# Reshaping a nanobody against a stress responsive A/B barrel domain

The binder covers a helical surface on a stress responsive A/B barrel domain from Actinomycetes, where nonpolar side chains lie among charged ones. All structures and outcomes here are computed, without experimental confirmation.

Target sequence: MPVAHVVTFTFVPGTPPETIAALSDGLRAVSAACTGIESYHHGGDLGLRPGTADYAIAAVFSDRDALARYLTHPEHLRVNADFGPIIAAKSSAQFAAGHQEQKVGRP

Starting nanobody: QVQLVESGGGLVQAGGSLRLSCAASGIDFSRSVMAWYRQDPGKQRALVARIFFYGITIYDDSVKGRFTISRDNAKNTVHLQMNSLKPEDTAVYYCNAYDYSNIKEYWGQGTQVTVSS

Modelled complex:
């Protein structure tokens, strides 16, 4: 059963854009080092609505074991330790992504 | 080529002070998390102090109030001011860097600190 994993961050006020860029580079490296990731999206909030967080991760893992390997991966632990001090608030949820319907392709 | 070069180690009497320095080259220092680790014989390296490129510092509980980590981004150096030294502080001290531009960890060669009773 594929598992969706969604996280939002709000940063400490005044966090420089280059610090956020370093976080993004670290997350990209973690996703590249882990197996069983079906999709992995992350980035800064677009500001399309009021009251949104500053940053999000939206990923789909092939199963619970793939998510567990990601959450406990040494590079993930490093990113959490290194960037935890600039994260003022964090929310997350994991839910069953289900089977995607096959798209009707070309004949 | 990346180099982390430690200096300032040596022999000192208990209660004394030392200032360790680490000169970094070949890394993106402004995007590197810098740290000092120590290693006792037969043990794994243990964190002593860490300083983030955004200014926050973290210390092992055994050195809080006695050691101060600092960085100079203009000179690409990190320092460890070690005050009120104890014989238990005797170890090899290593400079450590994690460079988020290269996604890689680097280690210096280490400098010996010996605190005599």

Numbering is sequential along each chain, with no antibody scheme applied. Every swap is made in the binder, on the best design so far, called the baseline.

## R31F/Y54H/Y100V

The model says R31F/Y54H/Y100V greatly weakens the interface. In the baseline, CDR1 residue R31 forms a salt bridge with target D25, while Y54 in CDR2 and Y100 in CDR3 hydrogen-bond to target D82. The variant has no reliable pose, so its contacts are unknown.

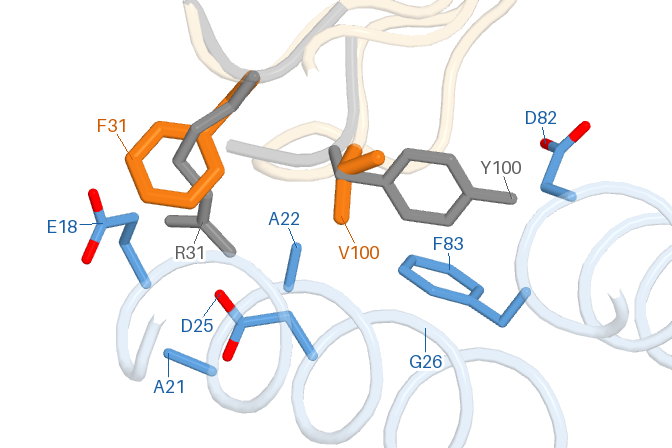
Y100V and R31F overlaid on the baseline pose near target D25, D82 and F83, with old side chains gray, new ones orange and target residues blue. Dashes in these pictures mark polar contacts in a single prediction; only those that persist from model to model count as bonds in the text.

## R31Y/Y100H

For R31Y/Y100H, the predicted binding verdict is much worse, again without a dependable pose. Tyrosine lacks the charge that pairs with target D25, and the shorter histidine may not fill Y100's place against target A22, G26 and F83.

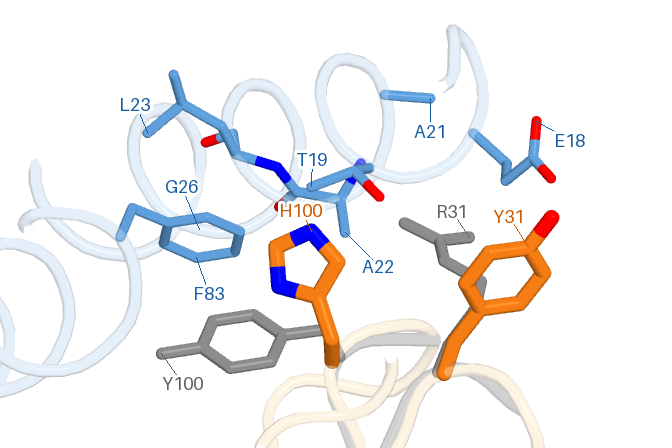
Y100H and R31Y overlaid on the baseline pose near target A21, A22, G26 and F83.

## R31K/F52T/I58K

With R31K/F52T/I58K, the modelled interaction is reinforced, and this becomes the baseline. K31 loses the salt bridge, T52 in CDR2 only grazes target D82, and position 58 makes no lasting contact before or after. However, binder R50 gains a salt bridge with target D82 and a hydrogen bond to the target A81 backbone. Removing the phenylalanine may make room for it, though no swap is isolated.

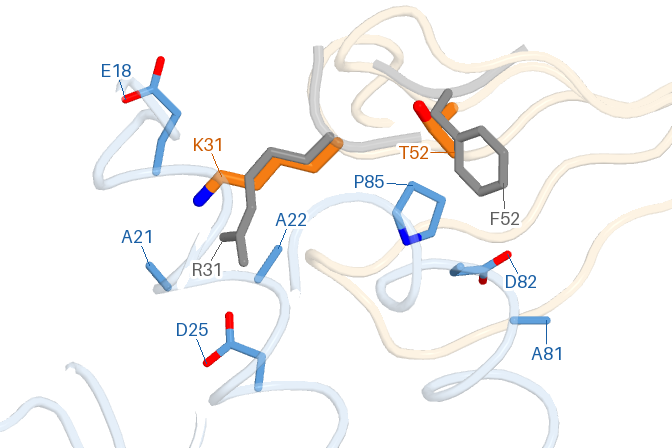
R31K and F52T with target E18, D25, A81 and D82.

## F53M

Judged against the baseline, the F53M variant's predicted hold is far firmer, and the swap is kept. This CDR2 residue still lies against target T19 and F83 but leaves A22. Binder K31 now reaches target A21 and A22 and pairs with D25, while binder E105 loses its salt bridge to target R78. Flexible methionine may let the neighboring loop settle closer.

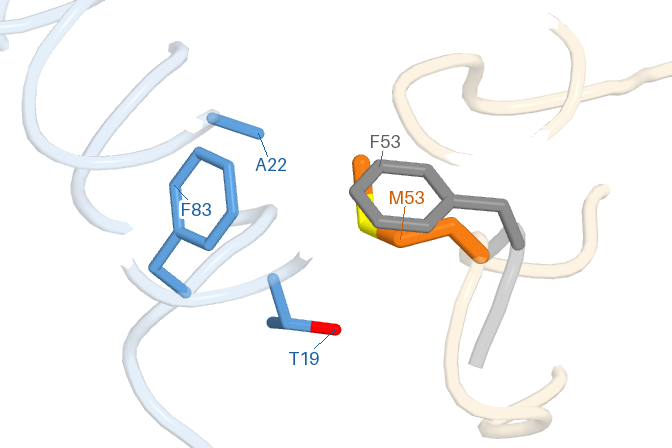
F53M with target T19, A22 and F83.

## S30V/Y100F

S30V/Y100F seems to hurt predicted binding severely, leaving the pose uncertain. S30 in CDR1 only brushes target E18, so the likelier cause is losing the Y100 hydroxyl, which bonds to target D82.

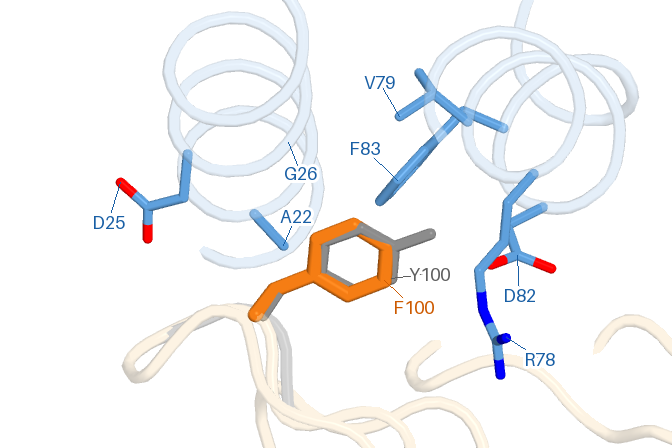
Y100F with target A22, G26, D82 and F83.

## I56L/I103A

If tested, I56L/I103A is expected to come out ahead of the baseline, and both swaps carry forward. Leucine in CDR2 keeps the nonpolar contact with target P85, while alanine in CDR3 largely withdraws from target A29. These contacts do not explain the gain.

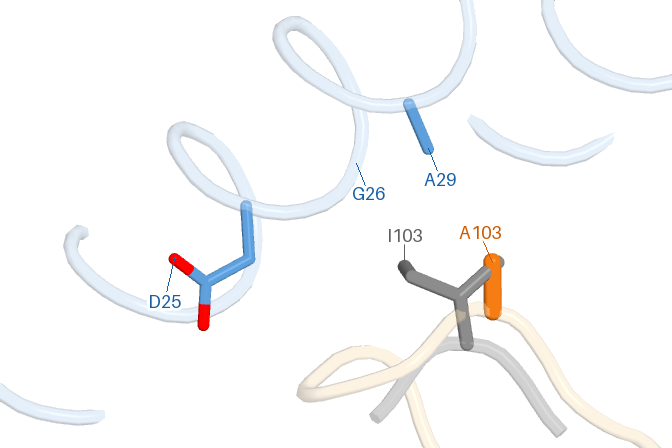
I103A with target D25, G26 and A29.

## S30D/Y54L/Y100D

According to the model, S30D/Y54L/Y100D weakens the interface sharply, and no clear pose emerges. Both tyrosines bonded to target D82 disappear, and the new aspartates could be repelled by target E18 and D82.

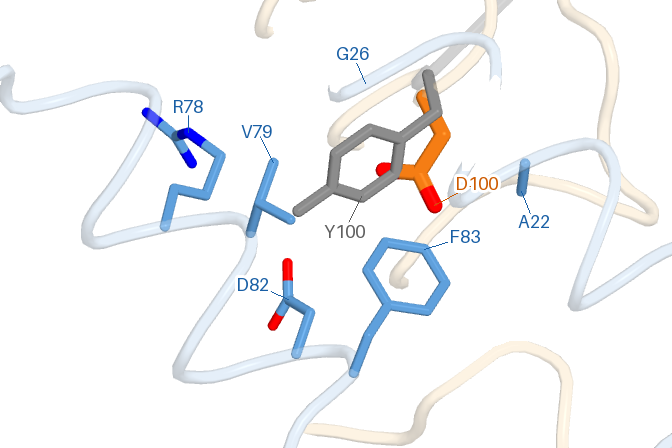
Y100D overlaid on the baseline pose near target R78, D82 and F83.

## V33Y/Y54H/Y98F

The computed verdict on V33Y/Y54H/Y98F is much poorer binding, with no trustworthy pose. Tyrosine may crowd CDR1 position 33, where valine just meets target D82. Histidine shortens the reach of position 54, and phenylalanine cannot make the hydrogen bond from Y98 in CDR3 to target E75.

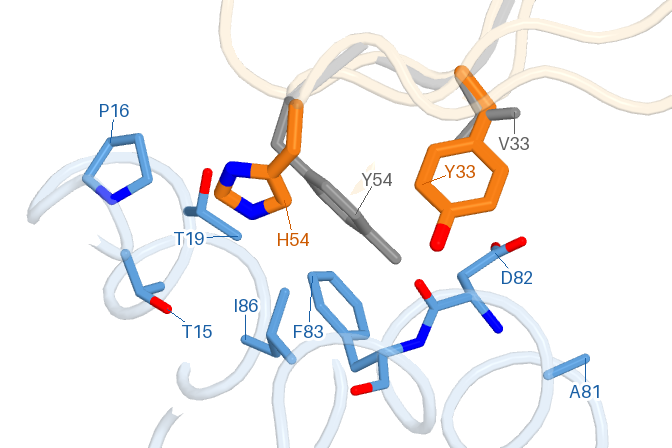
Y54H and V33Y overlaid on the baseline pose near target T19, D82 and I86.

## K31F/V33R/Y100V

K31F/V33R/Y100V badly undermines the predicted interaction, leaving the pose unresolved. Arginine could in principle pair with target D82, but any benefit appears outweighed in a variant lacking both K31's charge and Y100's ring.

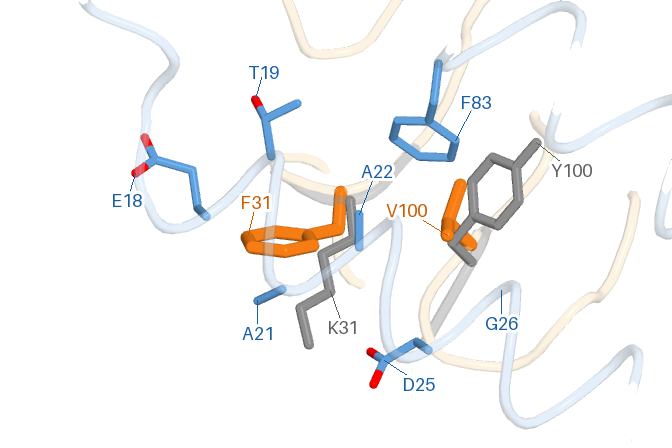
Y100V and K31F overlaid on the baseline pose near target A22, D25 and F83.

## K31L/V33Y

Relative to the baseline, K31L/V33Y has a far looser predicted hold and no convincing pose. Both D82-bonding tyrosines remain, so the lost charge opposite target D25, the bulk at position 33, or both probably suffice to disrupt the fit.

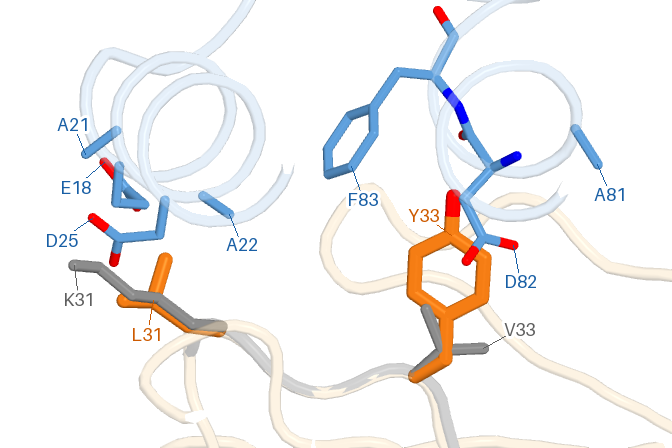
K31L and V33Y overlaid on the baseline pose near target A22, D25 and D82.

## Y54F

Y54F seems to hurt binding in the model. The ring still rests on target T19 and I86, but loses its P85 contact and its hydrogen bond to the D82 backbone. Since only a hydroxyl is removed, that bond probably helps seat the ring.

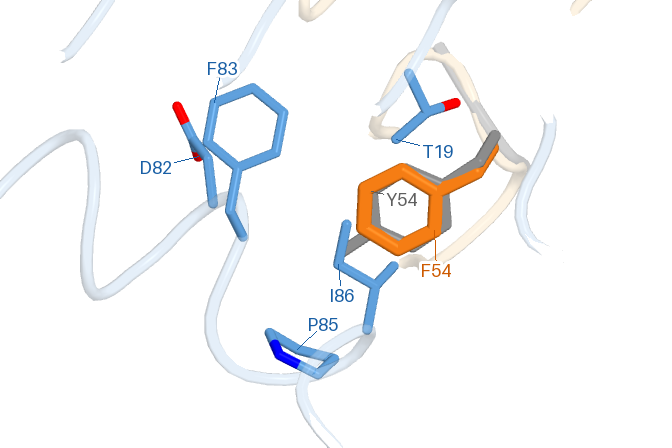
Y54F with target T19, D82, P85 and I86.

## V33T

In a test, V33T would be expected to finish about level with the baseline, which stays unchanged. Threonine, similar in size to valine, adds a hydrogen bond to target D82, while binder Y54 loses contact with target P85. The effects may cancel, or D82 may already have enough partners.

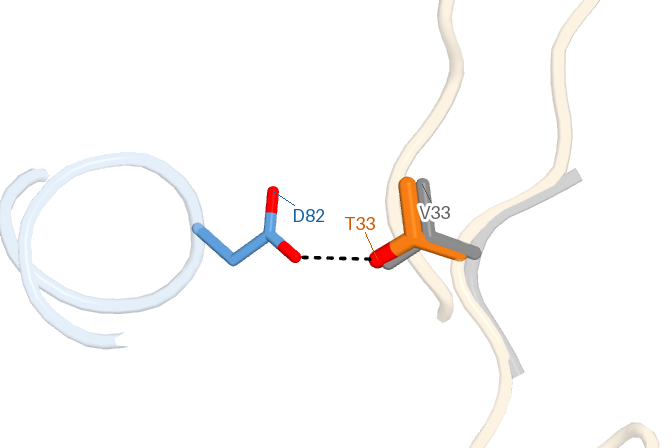
V33T with target D82.

## S30Q/K31V/R50K

The model finds that S30Q/K31V/R50K weakens the interface. Q30 makes no lasting contact, and K50 in CDR2 preserves the salt bridge to target D82. V31 still touches target A22 but loses A21 and the D25 salt bridge, the most plausible cost.

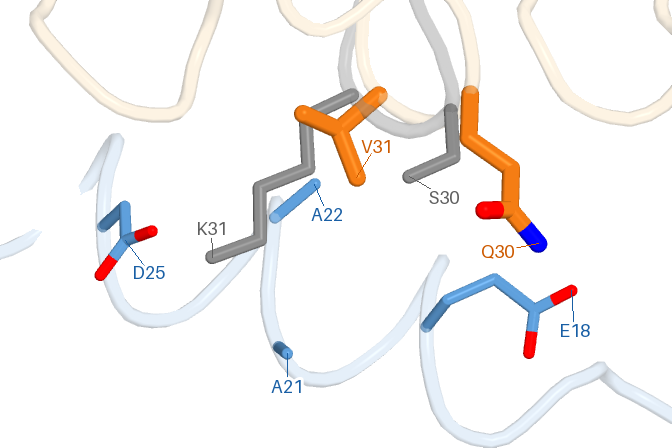
K31V and S30Q with target E18, A21, A22 and D25.

## V33I/L56D/Y98F

For V33I/L56D/Y98F, the verdict is a steep fall in predicted binding. I33 makes fuller contact with target D82, but F98, though still against target R78, loses the hydrogen bond to E75. D56 also sets a charge against nonpolar target P85. Either change could be costly.

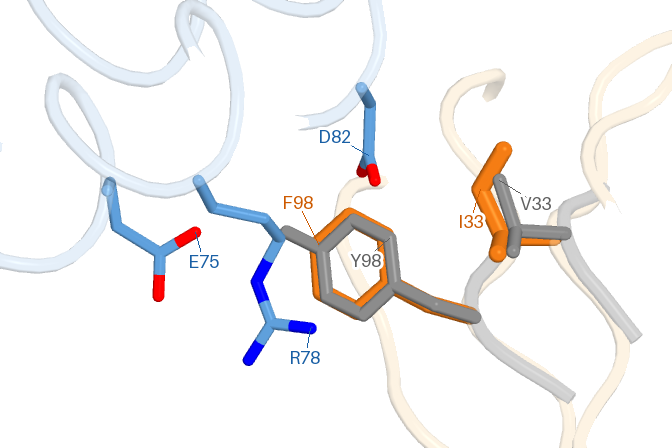
Y98F and V33I with target E75, R78 and D82.

## K31E/Y54F

Owing to K31E/Y54F, the modelled interaction is heavily undermined, with no credible pose. The drop exceeds that of Y54F alone, suggesting that glutamate adds a penalty by facing the like charge of target D25.

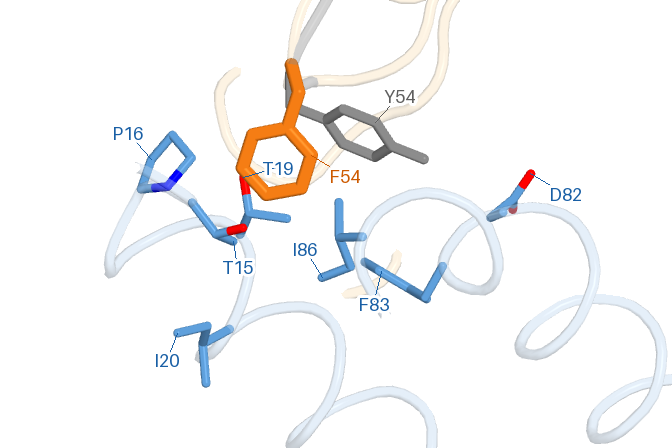
Y54F overlaid on the baseline pose near target T19, D82 and I86.

## K31A/R50K/Y100F

Compared with the baseline, the K31A/R50K/Y100F variant's computed hold is far looser. K50 keeps its salt bridge, but A31 is uncharged and too short to reach target D25. F100 still lies against target A22, R78 and F83 without hydrogen-bonding to D82. Nonpolar contact apparently cannot replace these polar links.

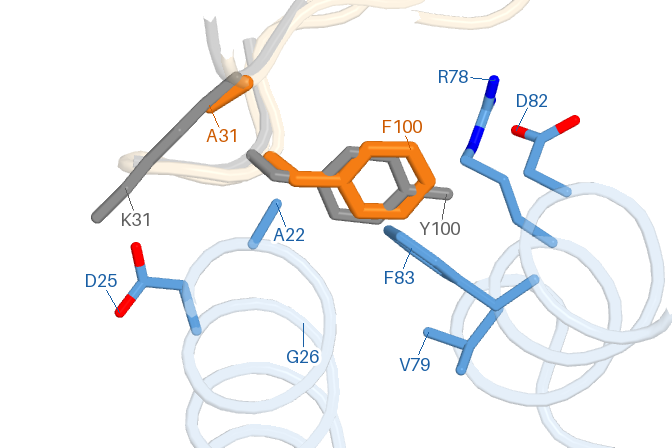
Y100F and K31A with target A22, D25, D82 and F83.

## M53T

M53T appears very harmful to predicted binding, and the pose becomes unreliable. Phenylalanine and methionine both span target T19 and F83, whereas threonine is probably too short and polar to do so.

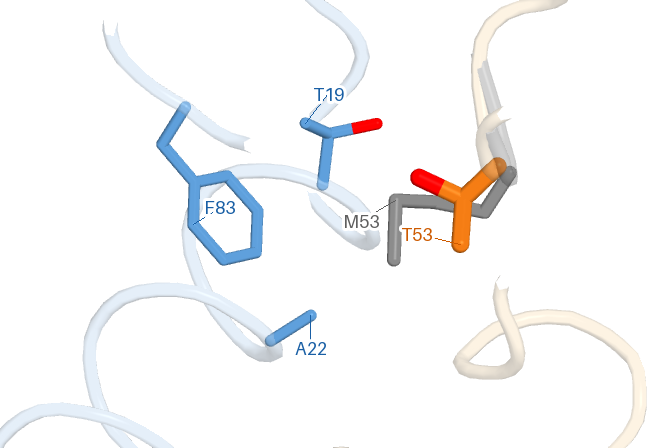
M53T overlaid on the baseline pose near target T19, A22 and F83.

## R50S/Y54L/Y98K

If tested, R50S/Y54L/Y98K is expected to fall far behind the baseline, and the model settles on no pose. Serine and leucine cannot reproduce the salt bridge and backbone hydrogen bond to target D82, and lysine may be repelled by target R78.

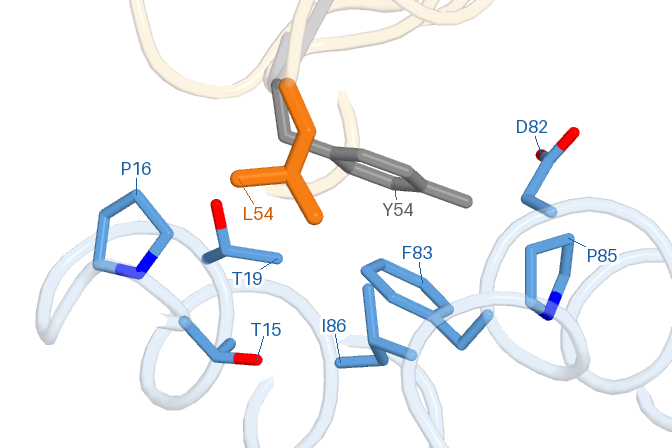
Y54L overlaid on the baseline pose near target T19, D82, P85 and I86.

## The resulting design

The best design carries R31K/F52T/F53M/I56L/I58K/I103A. It has a confidently modelled interface and is predicted to bind far better than the starting nanobody.

Final sequence: QVQLVESGGGLVQAGGSLRLSCAASGIDFSKSVMAWYRQDPGKQRALVARITMYGLTKYDDSVKGRFTISRDNAKNTVHLQMNSLKPEDTAVYYCNAYDYSNAKEYWGQGTQVTVSS

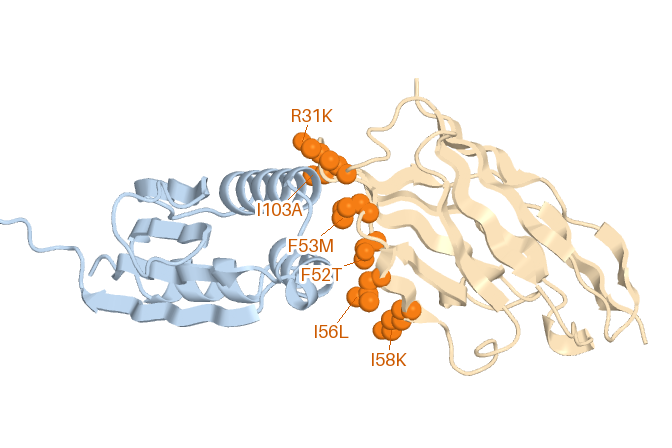
The final complex, with the target pale blue, the binder pale orange and the changed side chains as orange spheres.

## What this target wants from a binder

The predictions favor positive side chains opposite the target's aspartates: binder K31 facing D25, and binder R50 facing D82. They also favor tyrosines at binder positions 54, 98 and 100, whose rings cover the helices while their hydroxyls bond to the target's D82 backbone, E75 and D82, respectively. Only Y54 is tested alone, so the evidence for the other two is less direct.

Nonpolar target patches suit nonpolar partners: methionine at binder position 53 against target T19 and F83, and leucine at 56 against target P85. Small residues are tolerated at binder positions 33, 52 and 103.

The predictions argue against a short polar residue at 53 and against removing the tyrosine hydroxyls. On evidence from combined swaps, they also discourage neutral or acidic residues at 31, bulky ones at 33, and aspartate at 56 or 100.